# An antibody against an arginine-rich helical surface

An arginine-rich surface poses an awkward chemical problem. Each arginine ends in a positive charge that is costly to remove from water, yet carries it on a flexible, partly nonpolar stalk. A binder must accommodate both parts, along with any hydrophobic side chains in between. Here that surface belongs to a DUF3263 domain-containing protein from Mycolicibacterium, possibly a single domain of it, and the binder is an antibody Fv. All structures and binding outcomes below are computed predictions, with no experiments behind them.

Target sequence: MATLNDLEQRMLDLEREDWSTSPGGKELAIRERLGLRVMRYYQLLNRLITTEAALAYDPITVNRLLRIRDRRHEAREKARA

Starting design: VH: EVKLHQSGAELVNPGASVKISCKAPGYSITEFEVEWVKQRPGHGLEWIGEIDPYLRKINYNEKFKDKATFTADTSSNTAYMQLSSLTSDDSAVYYCAKFDATYWGQGTTVTVSS VL: DIELTQSPSSMYASLGERVTITCKASQDIDQFLNWFQQKPGKSPKTLIYHADELQDGVPSRFSGSGSGQDYSLIISSLEFEDMGIYYCLQTFDDTFTFGGGTKLELK

A model of the two together, with the target as the first chain:
């Protein structure tokens, strides 16, 4: 059974935090706490949230992120007309 | 649309230095890494490196390590690239960019007279 | 450094034609690849990031695909404004590198 490595766990833990009142603060935290470039983080996160290991680790956060991703895909499919 | 604004064109003598500025109107320069790119005809595009103004981390492409120096001034909200010991090979358009070169400045043309 | 080889280096295409441009990396870059367009005298404009994600504001006729070392940019139906030079860029490595470009001209 695959489990998340330390970085993957910290990525999901960071996503669990509430950033709605801290514009730009999440991007600073990504760089400062995780040592990741902002774009690298989001690219890795998009892949991570599709894994069974991520869902098992934090199902609430992962399901929320998948819903956001699905809404973006729907909006893009609409624009592809 | 997120735009980066760069300083204007430069005509310089060989052996001199030039300093190019880069701003993002409406954003703090500390919110993102600033990347620098060189473009010349016949040589394509080359990534010079980047600076993180918040963490004060700099990553130079080894090819440009002795040519380019990155700085940032948070009080003026501006990132800078200085090019030193200029030669005709340094004549190019230079861009700043952000978010792994997803957003680009308008470019700054540097012409080194020979 | 990671080399990116674009094909073709230049091409002619007709309005409405499906155009495919390829980018081959010298190693697996795990989809950390962007596509951008540059018109003469203009700054680059990103079309696709992370191999297949369409940038906001880019027409839906553009798409990207690929994994590992092999990537493609596709224009489903060429339009007049699509003329220009197309570049790939890898952001996998600490040192970013660009493809050599593909010049797209109207037939």
């Amino acid at each position: 059974m695959a489990t998340l490595n330390d970085l993957e766990q910290r990525m999901l833990d960071l996503e669990r935090e509430d950033w709605s009142t801290s514009p730009g603060g999440k991007e600073l935290a990504i760089r400062e706490r995780l040592g990741l470039r902002v774009m690298r983080y989001y690219q890795l996160l998009n892949r991570l949230i599709t894994t069974e290991a991520a869902l098992a680790y934090d199902p609430i956060t992962v399901n929320r992120l998948l819903r956001i991703r699905d809404r973006r895909h729907e909006a893009r499919e609409k624009a592809r007309a | 649309e997120v735009k980066l604004h760069q300083s204007g064109a430069e005509l310089v003598n060989p052996g001199a230095s030039v300093k190019i500025s880069c701003k993002a109107p409406g954003y703090s320069i500390t919110e993102f890494e600033v990347e620098w790119v060189k473009q010349r005809p016949g040589h394509g595009l080359e990534w010079i490196g980047e600076i993180d103004p918040y963490l004060r981390k700099i990553n130079y492409n080894e090819k440009f390590k002795d040519k380019a120096t990155f700085t940032a001034d948070t009080s003026s909200n501006t990132a800078y690239m200085q090019l030193s010991s200029l030669t005709s090979d340094d004549s190019a358009v230079y861009y700043c960019a952000k978010f792994d070169a997803t957003y680009w400045g308008q470019g700054t043309t540097v012409t080194v007279s020979s | 450094d990671i080399e990116l080889t674009q094909s073709p280096s230049s091409m002619y295409a007709s309005l409405g034609e499906r155009v495919t441009i390829t980018c081959k990396a010298s190693q697996d870059i795990d989809q950390f690849l962007n596509w951008f367009q540059q018109k003469p005298g203009k700054s680059p404009k990103t079309l696709i990031y992370h191999a297949d994600e369409l940038q906001d504001g880019v027409p839906s006729r553009f798409s990207g695909s690929g994994s590992g070392q092999d990537y493609s940019l596709i224009i489903s139906s060429l339009e007049f404004e699509d003329m220009g030079i197309y570049y790939c860029l890898q952001t996998f490595d600490d040192t970013f590198t660009f493809g050599g470009g593909t010049k797209l001209e109207l037939k």

Numbering runs sequentially along each chain and follows no antibody scheme. Binder residues are labelled heavy or light, and all others belong to the target. Each step modifies the current lead, the best design so far, and is judged against it.

## The heavy-chain loops around target Arg31

The first step is heavy E33V, in CDR-H1, where the glutamate lies against target Arg31 and Arg37. It is predicted to be unfavorable for binding, so the starting design remains the lead. The variant has no reliable modelled placement, but a short, uncharged valine is plausibly a poor neighbor for these positive side chains.

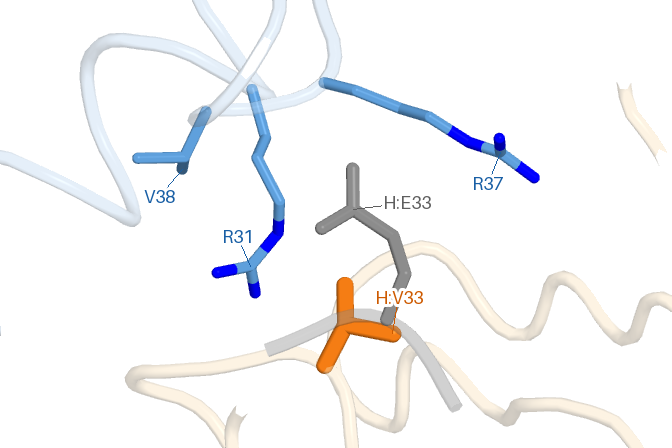
Heavy E33V near target Arg31, Arg37 and Val38, with the old side chain in gray, the new one in orange and target residues in blue. Throughout, dashed lines are the polar contacts of just the one model drawn; the discussion ignores those that don't recur across predictions.

Heavy Y54K replaces a CDR-H2 tyrosine that rests on target Leu28. If the binder takes on this change, its engagement will likely be enhanced, and the variant becomes the current lead. Lysine keeps the Leu28 contact, presumably through its methylene groups, so a ring seems unnecessary. Far away, light Asp56 gains a salt bridge to Arg76. The local contacts do not explain the improvement.

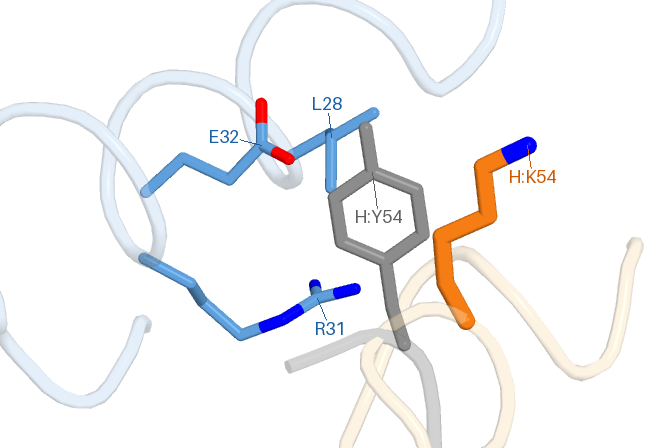
Heavy Y54K with target Leu28, Arg31 and Glu32.

Next door, heavy L55I alters a leucine nestled against target Leu28, Arg31 and Glu32. The variant shows reduced predicted binding and is set aside. Its position on the target is uncertain. Isoleucine is as large as leucine but branches nearer the backbone, which suggests that shape matters here.

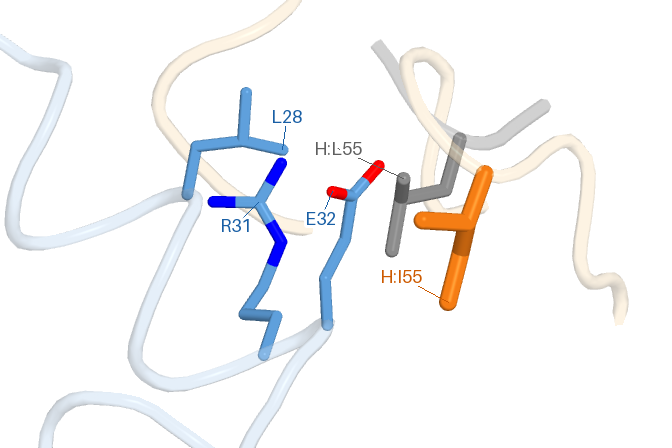
Heavy L55I with target Leu28, Arg31 and Glu32.

## Both chains around target Met39

Light H50E changes a CDR-L2 histidine that hydrogen-bonds to the backbone of target Met39 and leans on Met39 and Gln43. There is reason to expect weaker binding, and the histidine stays. No dependable complex emerges. Glutamate may fail because these particular neighbors are uncharged, and it has neither histidine's ring nor its ability to donate a hydrogen bond.

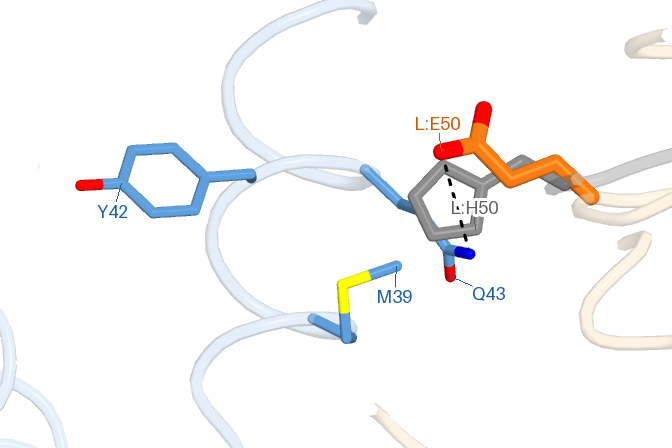
Light H50E with target Met39, Tyr42 and Gln43.

Light T91I falls in CDR-L3, where the threonine's backbone hydrogen-bonds to target Arg40. The computed call is a large loss, so the change is dropped. The model cannot place this variant with confidence. The larger, nonpolar side chain may disturb the loop that presents that backbone.

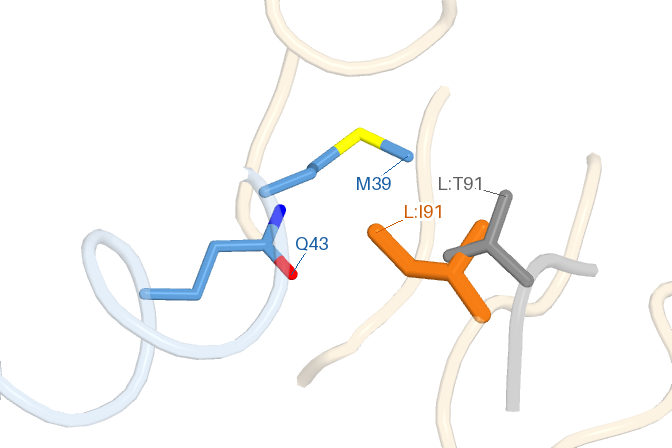
Light T91I with target Met39 and Gln43.

Light Y49R replaces a framework tyrosine that sits against target Met39. Relative to the current lead, it is likely to be severely detrimental and is not kept. Again there is no trustworthy arrangement to inspect. Losing an aromatic face beside methionine, while adding positive charge opposite a basic surface, could account for the result.

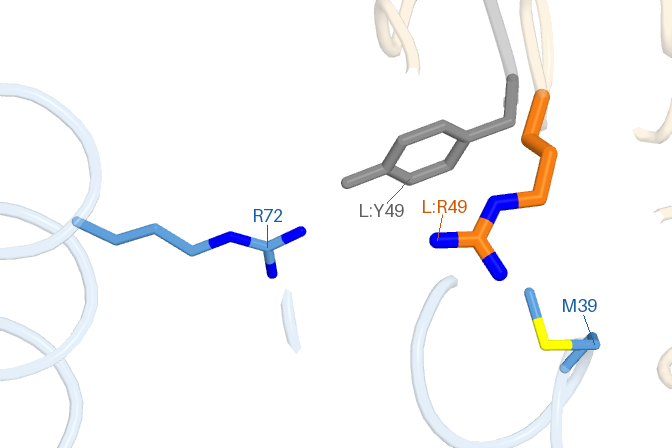
Light Y49R with target Met39 and Arg72.

Light M49 is the product of the next step, light Y49M, which swaps the same Met39-contacting tyrosine for an uncharged chain. This is predicted to be unfavorable, and the tyrosine stays. The methionine only grazes Met39, and the binder shifts. Light Thr91 now meets Met39 and the light Asp94 backbone bonds to Arg37, but heavy Glu35 and Asp100 lose their salt bridges to Arg37, light Phe32 leaves Arg40, and heavy Asp100 approaches the like-charged Glu27. Hydrophobicity alone apparently cannot replace the ring.

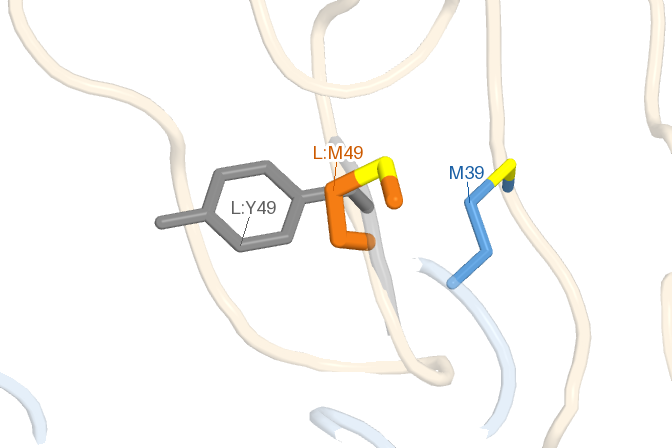
Light Y49M with target Met39, the old binder laid onto the new pose.

Heavy F99I changes a CDR-H3 phenylalanine in contact with target Val38 and Met39. With this change, engagement will likely be impaired, so the lead stands. The docking is too uncertain to show why, though a side chain branched close to the backbone may fit this loop poorly.

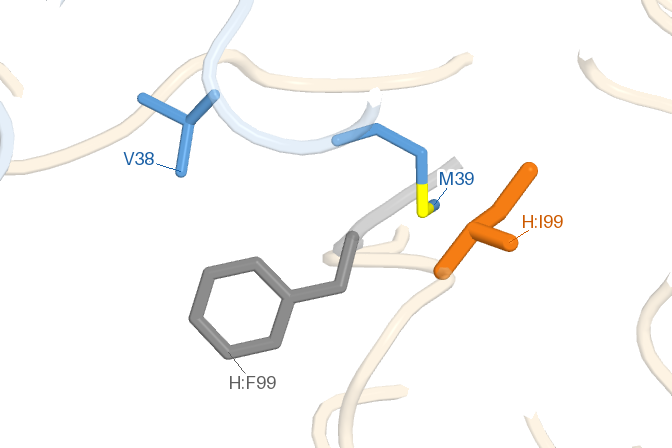
Heavy F99I with target Val38 and Met39.

Heavy E31W/F99D alters that phenylalanine together with a CDR-H1 glutamate, which touches target Gly24 and bonds to Arg31 through its backbone. The variant shows greatly improved predicted binding and becomes the current lead. Heavy Trp31 retains both contacts, lies against Pro23 and hydrogen-bonds to the Pro23 backbone. Heavy Asp99 still touches Met39 but no longer Val38. An indole suits an exposed proline-glycine loop, and aspartate may suit the basic surroundings, but neither change can be credited separately.

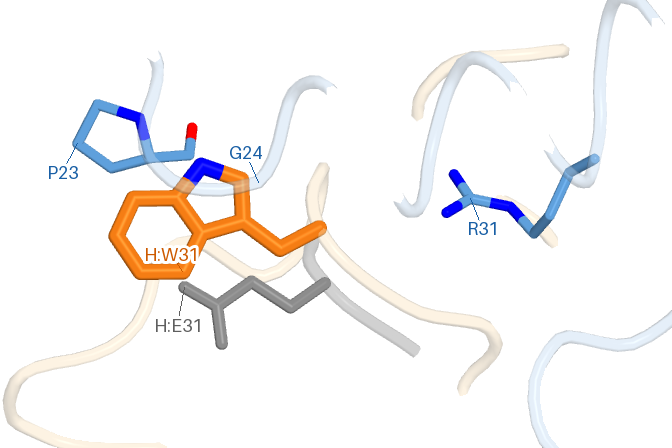
Heavy E31W with target Pro23, Gly24 and Arg31.

Heavy D99P/light F96L replaces the new aspartate beside target Met39 and a CDR-L3 phenylalanine that lies along Arg37. Binding is expected to be much weaker, and both changes are discarded. Proline still meets Met39, while leucine hardly reaches Arg37. The salt bridge from heavy Glu33 to Arg37 disappears, as do the light Asp30 backbone bond to Arg47 and the light Tyr49 contact with Met39. A stiffened loop, the loss of a charge or a ring, or some combination could be responsible.

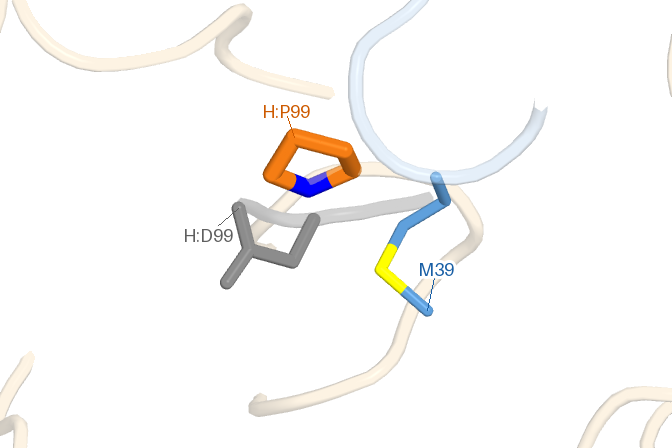
Heavy D99P with target Met39.

## The light chain at target Arg40

Light T91S revisits the threonine whose backbone bonds to target Arg40. The computed call is essentially no change, and the lead keeps its threonine. Serine preserves the bond. Together with the isoleucine result, this suggests that the position needs a small or polar side chain, with the methyl group dispensable.

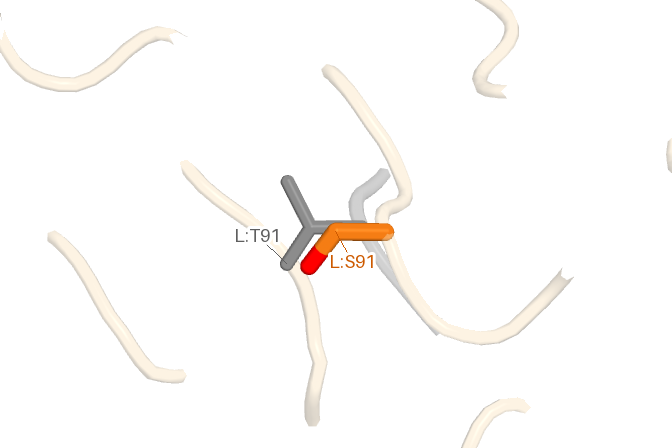
Light T91S, with no target residue close enough to be drawn.

Light F32Y adds a hydroxyl to a CDR-L1 ring resting on target Arg40 and Gln43. It is likely neutral relative to the current lead and is not carried forward. Tyrosine makes the same contacts, and its hydroxyl seems to add little.

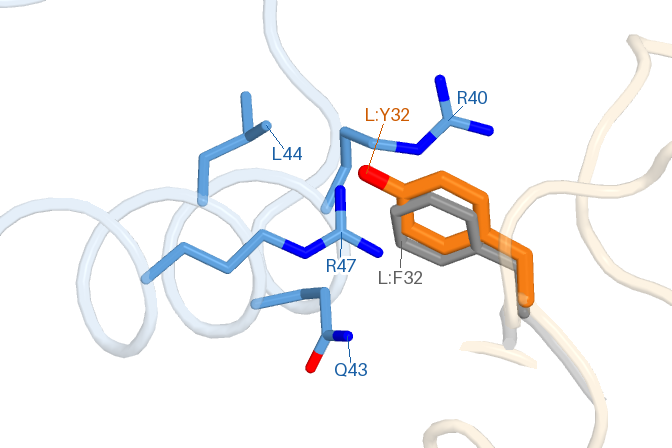
Light F32Y with target Arg40, Gln43, Leu44 and Arg47.

Light F32Q replaces that same ring with an amide-tipped chain. This is predicted to be favorable and gives a new lead. Glutamine touches Arg40 but not Gln43. Light Asp30 gains a salt bridge to Arg40 and a backbone bond to Gln43, and light Gln31 hydrogen-bonds to Arg47, while the backbones of light Thr91 and Phe92 release Arg40. The slimmer side chain may let Arg40 trade neutral partners for a charged one, which neither ring appears to allow.

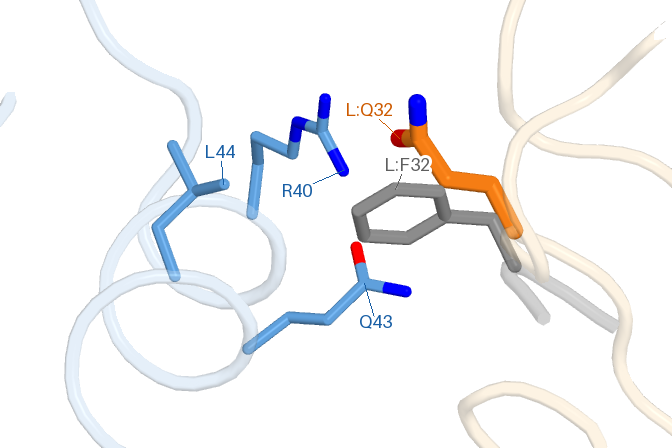
Light F32Q with target Arg40, Gln43 and Leu44.

## Target Arg37 and the neighboring helices

Heavy E35W/light F96E changes a CDR-H1 glutamate that forms a salt bridge with target Arg37 and the phenylalanine lying along the same arginine. If the binder takes on both, engagement will likely be impaired, so neither is kept. Light Glu96 now makes a salt bridge to Arg37, but heavy Trp35 merely brushes it. Heavy Thr102 replaces heavy Asp99 against Met39. Acid and ring are apparently not interchangeable between these positions.

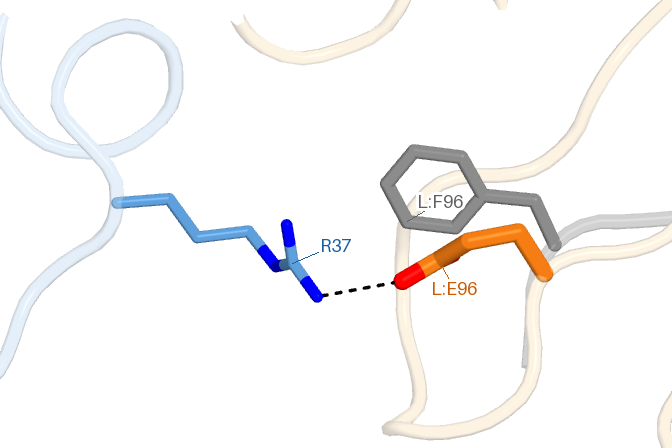
Light F96E with target Arg37.

Heavy D99T alters only the aspartate touching target Met39. The variant shows reduced predicted binding, and aspartate stays. Threonine keeps the Met39 contact, while light Gln31 loses its backbone bond to Gln43. Aspartate has no salt bridge here, so its advantage may lie in general charge complementarity or in avoiding the branching that threonine shares with isoleucine.

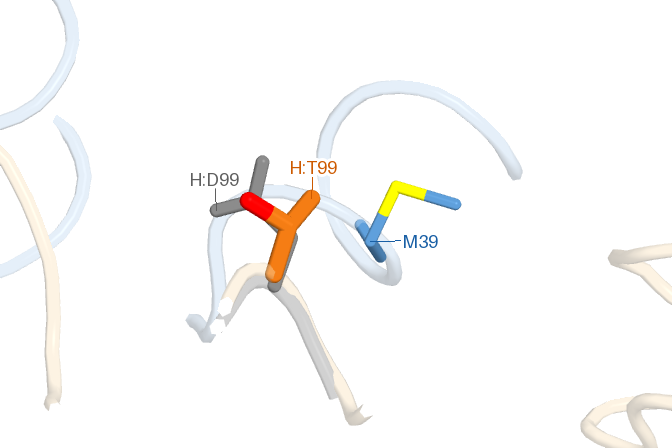
Heavy D99T with target Met39.

Heavy L55G/light Y49Q replaces the leucine on target Leu28, Arg31 and Glu32 and the tyrosine on Met39. There is reason to expect weaker binding, and the lead is retained. Glycine is left with a faint contact to Glu32, glutamine scarcely meets Met39, and the heavy Thr30 backbone loses its bond to Arg31. New contacts from light Asp56 to Arg76 and the light Val58 backbone to Arg80 evidently do not compensate. Either lost side chain could matter, as the single changes at these positions suggest.

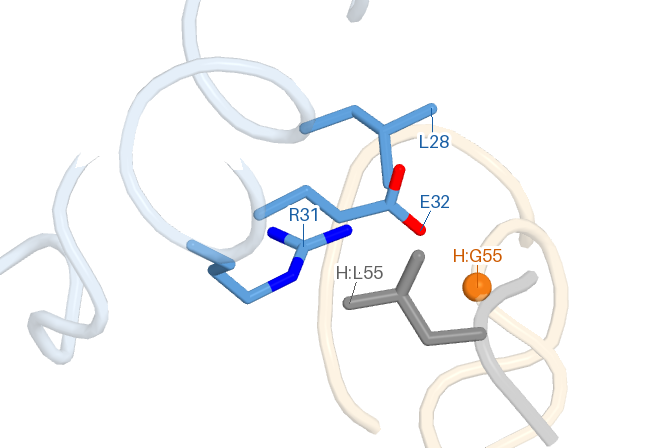
Heavy L55G with target Leu28, Arg31 and Glu32.

Heavy D52K/D100L replaces a CDR-H2 aspartate paired with target Arg31 and a CDR-H3 aspartate that pairs with Arg37 and touches Met39. The computed call is a large loss, and both aspartates remain. No credible binding mode is found. Removing these salt bridges and putting lysine opposite Arg31 is a likely cause, though each change's share is unknown.

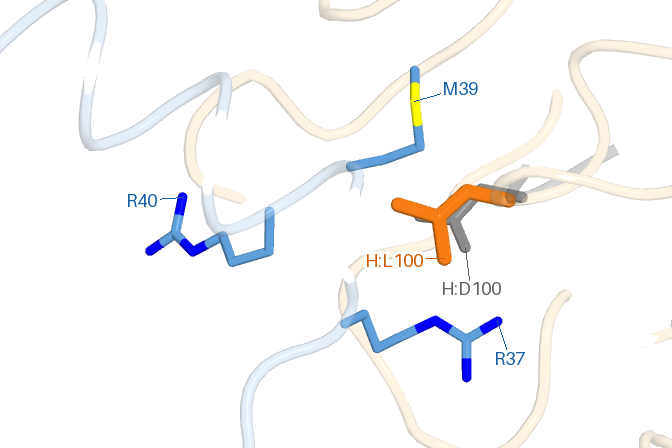
Heavy D100L with target Arg37, Met39 and Arg40, the variant laid onto the earlier design's pose.

## The light-chain edge at target Arg76

Light L54F/D56N changes a CDR-L2 leucine that just skims target Arg76 and Arg80, and an aspartate that forms a salt bridge with Arg76. The pair is likely neutral relative to the current lead and is not adopted. Light Phe54 rests on Arg80 and bonds to Arg76 through its backbone, light Asn56 hydrogen-bonds to Arg76, and the light Ser60 backbone bonds to Arg80. These contacts may simply offset the lost salt bridge.

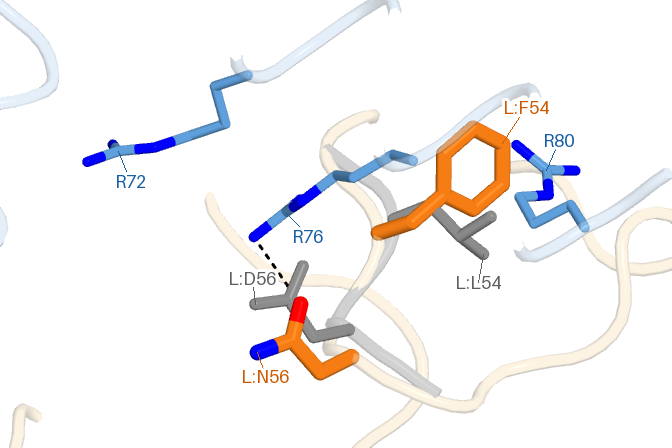
Light L54F/D56N with target Arg72, Arg76 and Arg80.

## What this target wants from a binder

The best design carries heavy E31W/Y54K/F99D and light F32Q. It is predicted to bind far better than the starting design, with a confidently modelled interface.

Final design: VH: EVKLHQSGAELVNPGASVKISCKAPGYSITWFEVEWVKQRPGHGLEWIGEIDPKLRKINYNEKFKDKATFTADTSSNTAYMQLSSLTSDDSAVYYCAKDDATYWGQGTTVTVSS VL: DIELTQSPSSMYASLGERVTITCKASQDIDQQLNWFQQKPGKSPKTLIYHADELQDGVPSRFSGSGSGQDYSLIISSLEFEDMGIYYCLQTFDDTFTFGGGTKLELK

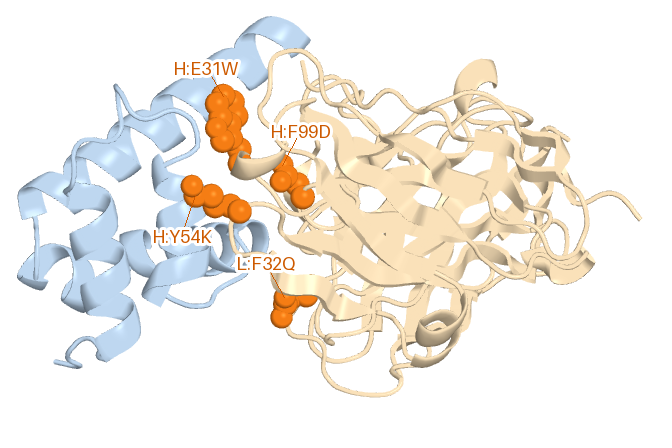
The whole final complex, with the target in pale blue, the binder in pale orange and side chains that differ from the start as orange spheres.

The predictions favor acids placed directly at the arginines. Heavy Glu33, Glu35, Glu50 and Asp100 surround target Arg37, with light Phe96 alongside. Heavy Asp52 pairs with Arg31, and light Asp30 with Arg40 and Arg47, apparently helped by a slim glutamine at light 32. The pairing of light Asp56 with Arg76 looks more negotiable.

Elsewhere, the predictions favor a shaped fit: light Tyr49 and His50 against target Met39, heavy Leu55 and Lys54 on Leu28, and a small hydroxyl-bearing residue at light 91. Heavy Trp31 on the Pro23 loop is favored in combination with heavy Asp99.

The predictions argue against stripping acids from around Arg31 and Arg37, replacing the light-chain rings at Met39, and putting isoleucine at heavy 55, heavy 99 or light 91. Overall charge is a poor guide, since lysine is favored at heavy 54 and glutamate disfavored at light 50. Each side chain has to suit its immediate neighbors.